# Mutating a minibinder against a DUF1857 family protein

The target is a DUF1857 family protein from Actinomycetes.

Target sequence: MIFSEFALPANPPGAVPLDRAQIWKGLEQKARDAVPYVAAITECRVIDEISDSVFDREVLLHGQRYVERVWLGEPDRVVFTRTDGPVLGTITNEVLESDGELTLRFGFALVIRPGDDLPVTEEELSVQMTAAYQAAVESTLAAVRAQVVEPAR

Starting binder: MTALERLRKAEAQFPEQLAFQAEFLRNDKGLSPEQKERVAQEMMADYAEMFAIARAELEKLEAQ

Backbone model:
Amino acid sequence: MIFSEFALPANPPGAVPLDRAQIWKGLEQKARDAVPYVAAITECRVIDEISDSVFDREVLLHGQRYVERVWLGEPDRVVFTRTDGPVLGTITNEVLESDGELTLRFGFALVIRPGDDLPVTEEELSVQMTAAYQAAVESTLAAVRAQVVEPAR
Amino acid sequence: MTALERLRKAEAQFPEQLAFQAEFLRNDKGLSPEQKERVAQEMMADYAEMFAIARAELEKLEAQ
């Protein structure tokens, strides 16, 4: 079983300010198509629209295919449940607020299905996922901020 | 963080996210009662598998 979380302040000194709604819009866009946001994801498509806020997506992550059920908890949280593949569990994207400061936090809690062959060890998977999530928080904030600066493109 | 601490944190995440998703589903206005029941059954089956795997791993580590 692997667990990690990584968080960054949304508005470091000198950055163009983002509000909760702007960050949320980016999280919803990333949930529907993660390819522009997460370098390790090379394919991402919605495969079943259950409701406006609950859908299934298929991703190709580090060459491995996963099915995830996505729960859009606007404006606070996106929850992904991995429902098919060699690795199951939960992934979260959260907008937190403390003392008026916004923070973007990504996290995961994952288990490996018994009897499935992975090309990597559990420790290697933990390192890969942790690095991917640190990069994803950074790239998500950068993409959201860019949209605020150049919305008409 | 130790492997045991990591497993306990990850196992604690499952009931937290399950509670969020259950409340979310209860308050959803776009799904019919039949669709909510189907989604709830699928969700419970998914979490049951995740809990069973997590519990088995914890038992192995605690036996060491």

Every structure and every change in binding described here comes from a computational prediction, with nothing measured at the bench.

Step 1. What happens with F14N and L25N in the binder's first helix, where F14 lies against target M1, G89, T90, A109 and V111, and L25 grazes target W71? The pair is predicted to impair binding severely, so the starting design remains the incumbent, the best so far. The variant cannot be placed reliably on the target. Losing a ring from a largely nonpolar patch is a plausible cause, though neither mutation is tested alone.

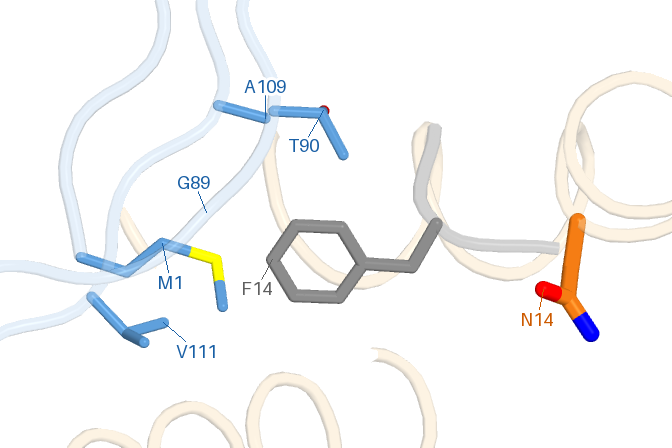
F14N laid onto the earlier pose near target M1, G89, T90, A109 and V111, with the old side chain gray, the new one orange and target residues blue. Dashes in these pictures mark polar contacts in a single prediction; the discussion ignores those that don't recur across predictions.

Step 2. Binder Y47, in the second helix, rests on target T90, so what does removing its hydroxyl with Y47F do? Predicted binding is about the same, and the incumbent stays. F47 still meets T90, which suggests that the ring is enough for this contact.

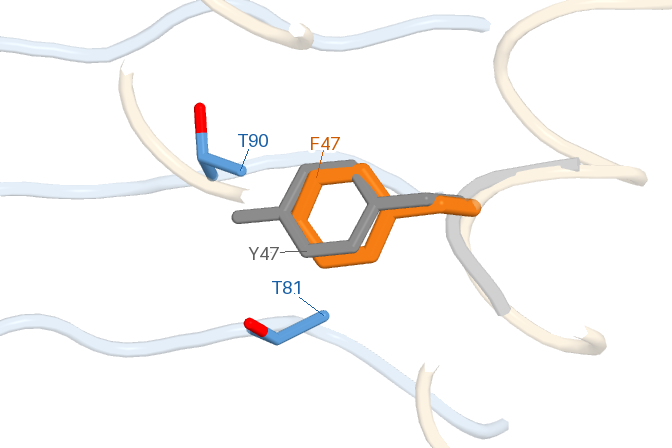
Y47F beside target T81 and T90.

Step 3. How does Q17H fare, given that Q17 in the first helix hydrogen-bonds to target R77 and touches V79, T90 and T92? It leaves predicted binding essentially unchanged and is not kept. H17 only brushes target T92, but new salt bridges, from binder R6 to target E122 and binder E16 to target R77, may compensate.

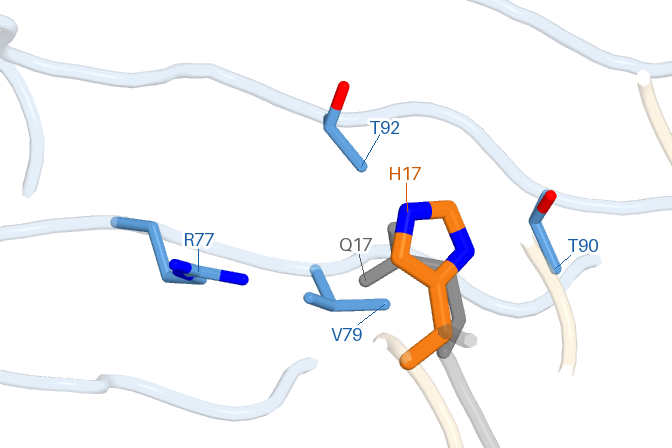
Q17H with target R77, V79, T90 and T92.

Step 4. In the binder's loop, D28 skims target S51 and L31 sits against target I50 and S51, so what follows from D28Q with L31Q? This step is predicted to impair binding greatly and is dropped. No dependable bound arrangement emerges. The leucine may be a nonpolar anchor for the loop, but either mutation could be responsible.

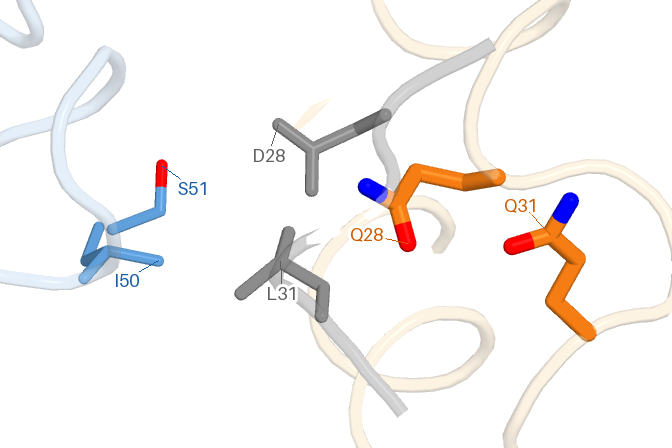
D28Q and L31Q laid onto the earlier pose, near target I50 and S51.

Step 5. What comes of A10T, which enlarges a first-helix alanine nestled against target M1 and F3? It is predicted to impair binding, so alanine stays. T10 touches M1 but not F3, and binder F14 loses target G89 and V111. The branched side chain may disturb the close fit of this helix.

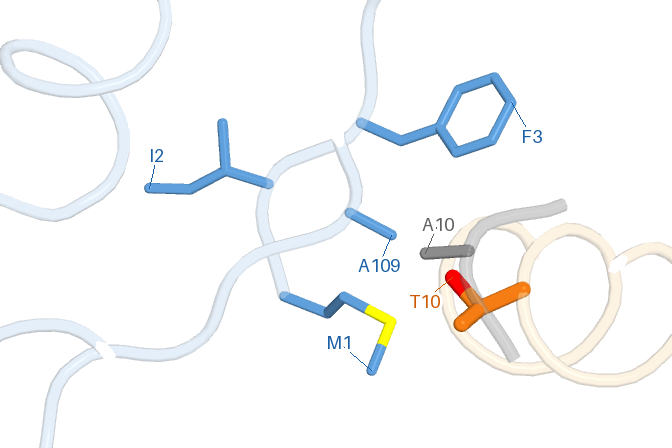
A10T among target M1, I2, F3 and A109.

Step 6. Binder V39, in the second helix, leans on target W71, so does the extra carbon of V39I matter? Modelled binding hardly moves, and the incumbent keeps valine. I39 reaches target I50 as well as W71, a reminder that an added contact need not bring a gain.

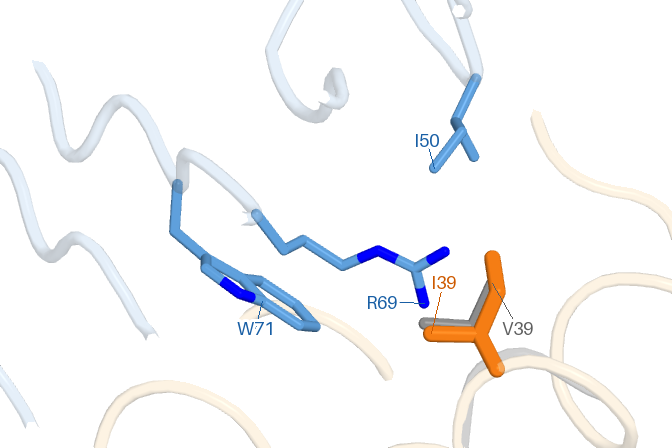
V39I near target I50, R69 and W71.

Step 7. What if A10K puts a long, flexible, charged side chain where the binder's alanine meets target M1 and F3? Lysine is predicted to impair binding and is set aside. K10 keeps both contacts and adds target A109, but binder Q13 loses A109 and binder Q17 loses its hydrogen bond to target R77. The extra bulk seems to displace its neighbours.

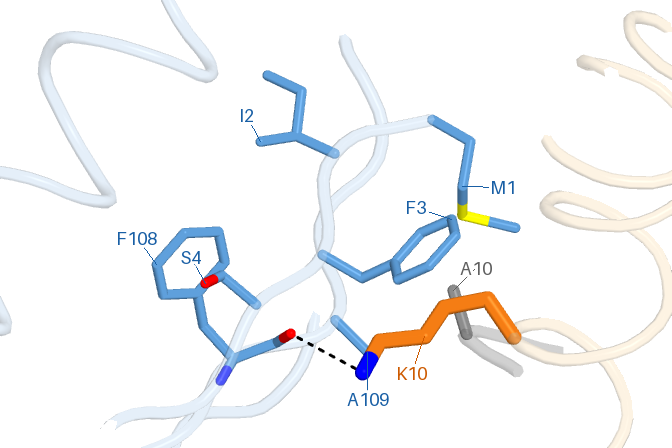
A10K with target M1, I2, F3, S4, F108 and A109.

Step 8. F20, in the binder's first helix, covers target R77 and V79, so how does the smaller, more polar ring of F20H do? The mutation is predicted to impair binding, and F20 is retained. H20 hydrogen-bonds to R77 but no longer lies on V79. The polar link probably does not repay the lost nonpolar packing.

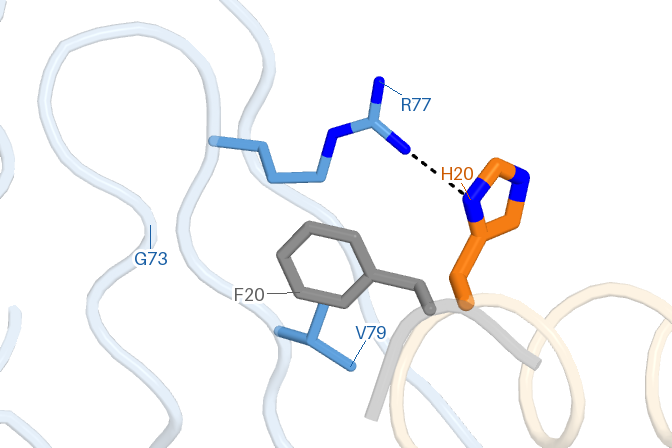
F20H beside target G73, R77 and V79.

Step 9. How does A10Q turn out, with an uncharged amide replacing the binder's methyl against target M1 and F3? It is predicted to impair binding, and the incumbent stands. Q10 touches target M1 and I2 and hydrogen-bonds to the I2 backbone, but leaves F3, while binder Q13 and F14 shed contacts. As with threonine and lysine, a shortage of room is the likely problem.

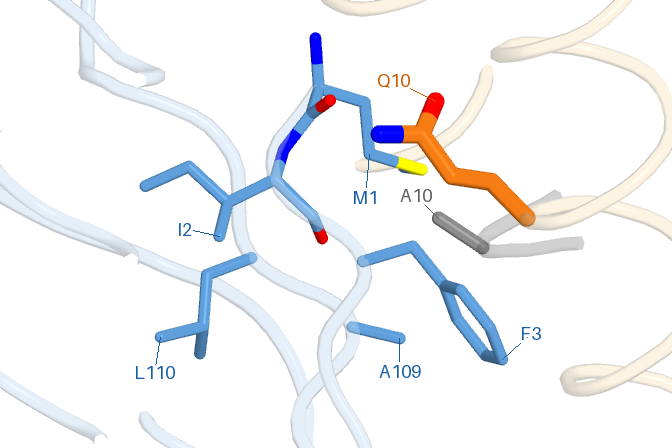
A10Q among target M1, I2, F3, A109 and L110.

Step 10. What does L7M do to a first-helix position whose leucine rests against target M1? It is predicted to improve binding, and this variant becomes the incumbent. M7 touches the same target residue, so the contacts do not explain the gain. An unbranched, flexible side chain may simply settle there more easily.

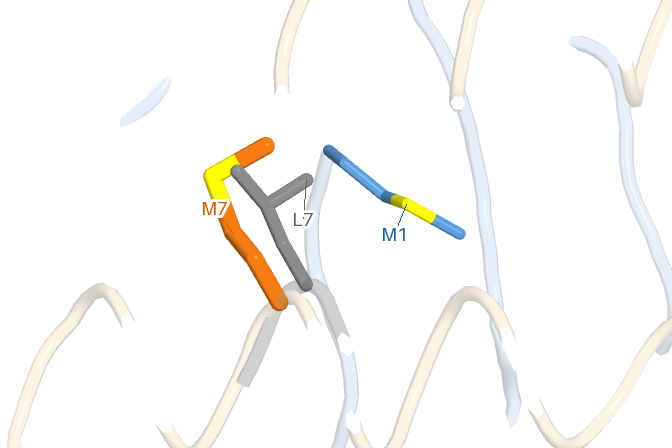
L7M next to target M1.

Step 11. In the incumbent, binder Q17 hydrogen-bonds to target R77 and touches T90 and T92, so what is the effect of giving it a negative charge with Q17E? The change is predicted to impair binding and is discarded. E17 nevertheless forms a salt bridge with R77, hydrogen-bonds to T92 and stays on T90. Stripping water from a carboxylate may cost more than these interactions return.

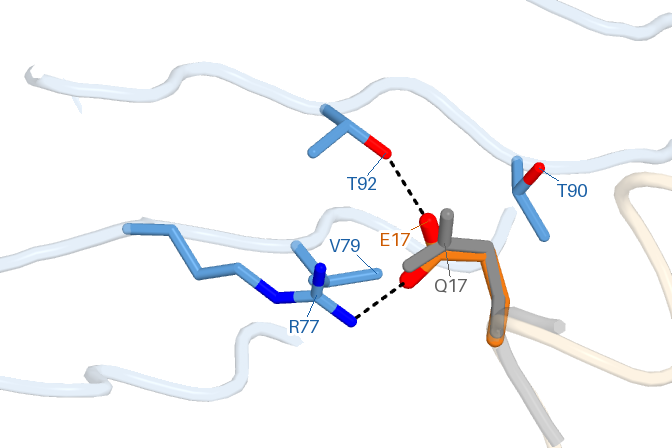
Q17E with target R77, V79, T90 and T92.

Step 12. What happens when A10G and L25G remove two first-helix side chains, A10 from target M1 and F3, and L25 from target W71? The combination is predicted to impair binding, and neither mutation is kept. G10 makes only faint contact with target M1, F3 and A109, as does G25 with W71. Lost packing and glycine's tendency to loosen helices could matter at either position.

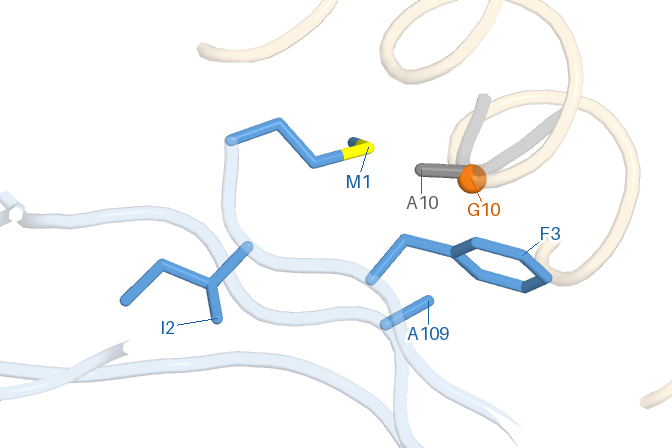
A10G near target M1, I2, F3 and A109.

Step 13. How does the binder respond to Y47N, which swaps the ring lying on target T90 for a short amide? The swap is predicted to impair binding sharply, so tyrosine stays. N47 has no lasting contact with the target, and binder A10, Q13 and F14 lose contacts too. Since phenylalanine is tolerated here, the ring appears to be what counts, perhaps also bracing the two helices.

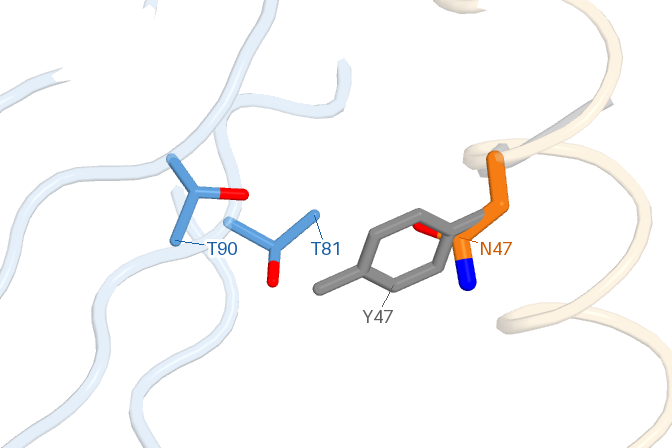
Y47N beside target T81 and T90.

Step 14. Binder E49, in the second helix, lies along target L88 and forms a salt bridge with target R113, so what does E49F bring? It is predicted to impair binding by a wide margin and is rejected. F49 still meets L88 but cannot form the salt bridge. With no contacts changing elsewhere, the lost charge pair is the likeliest explanation.

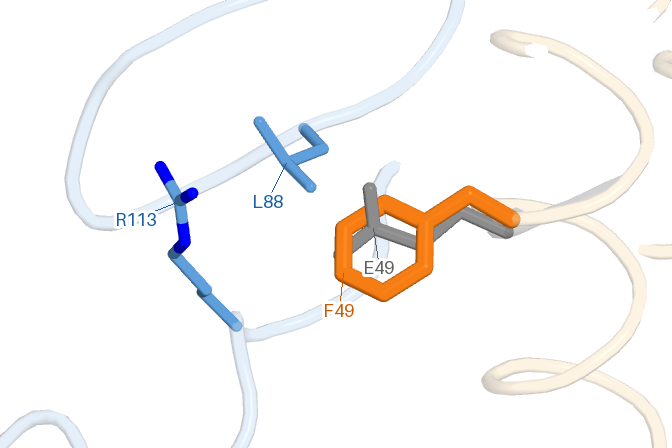
E49F with target L88 and R113.

Step 15. What about Q21E with F24M in the first helix, where Q21 touches target W71 and V79 and hydrogen-bonds to T81, and F24 spans target S53, V54, W71, L72 and G73? This step is predicted to improve binding, and both mutations enter the incumbent. E21 hydrogen-bonds to W71 and T81, while M24 rests on W71, L72 and G73. Binder D28 gains a hydrogen bond to target S51, and binder Q17 loses its own to target R77. A better fit around W71 may be the reason, though the credit cannot be divided.

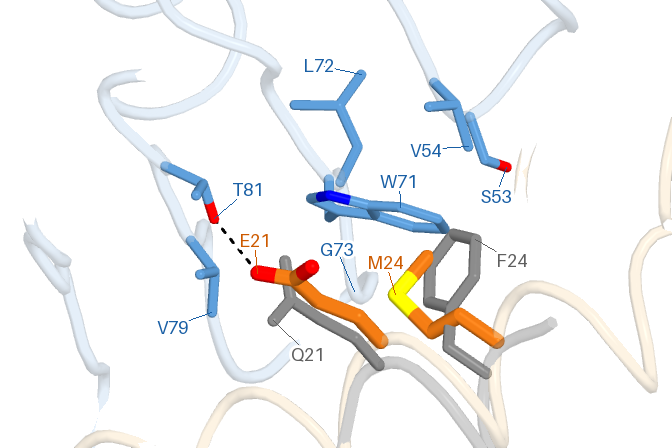
Q21E and F24M among target S53, V54, W71, L72, G73, V79 and T81.

Step 16. Binder D46, in the second helix, sits against target T83, so where does D46T lead? Threonine is predicted to improve binding and is carried forward. T46 keeps the T83 contact, which may suit an uncharged side chain with a methyl group. Wider shifts could also contribute: binder R6 hydrogen-bonds to the target M1 backbone, binder E16 pairs with target R77 and binder F20 reaches target W71, although binder M7 leaves M1.

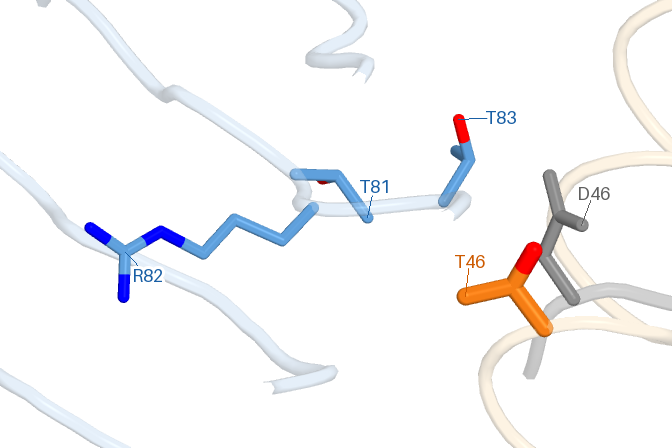
D46T near target T81, R82 and T83.

Step 17. Does R6K make a difference, when this first-helix arginine lies on target F3 and hydrogen-bonds to the backbone of target M1? Binding is predicted to stay much the same, so the incumbent keeps arginine. K6 holds on to F3 without the hydrogen bond, which suggests that the bond contributes little.

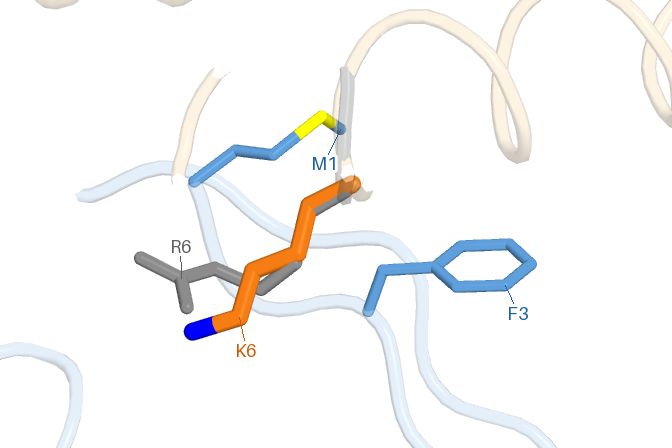
R6K beside target M1 and F3.

The best design overall carries L7M, Q21E, F24M and D46T. Together they are predicted to improve binding greatly over the start, and the interface is modelled with confidence.

Final binder: MTALERMRKAEAQFPEQLAFEAEMLRNDKGLSPEQKERVAQEMMATYAEMFAIARAELEKLEAQ

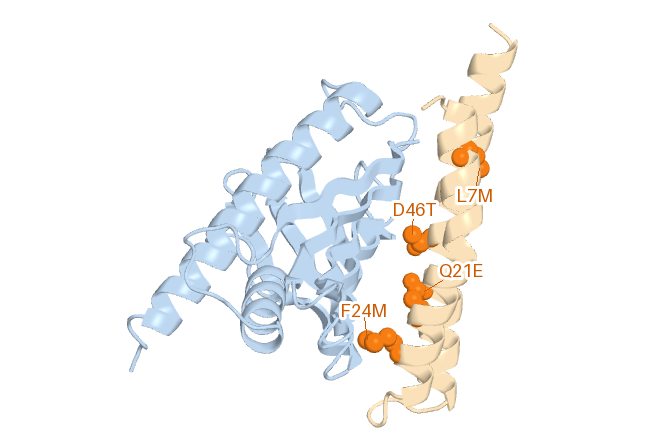
The final complex, with the target pale blue, the binder pale orange and the side chains that differ from the start as orange spheres.

For this target, the predictions favor broad nonpolar packing with a few well-placed polar partners. Binder F20, E21, M24, L25, V39 and M43 gather around target W71, with E21 and M24 favored as a pair. On the binder, position 10 does best with alanine, 20 with phenylalanine over histidine, 47 with an aromatic ring and 49 with a glutamate facing target R113. Methionine at 7 and threonine at 46 are also preferred, while 6 and 39 tolerate conservative swaps. Binder F14 and L31 look worth keeping, but the evidence comes only from double mutations, and F14 is not among the final design's target contacts.

The predictions argue against enlarging binder A10, placing glutamate at 17, removing the ring at 47, trading the charge at 49 for a ring, or putting glycine at both 10 and 25. They also give little weight to a new hydrogen bond by itself: variants at 10, 17 and 20 each make one, and each is still predicted to impair binding.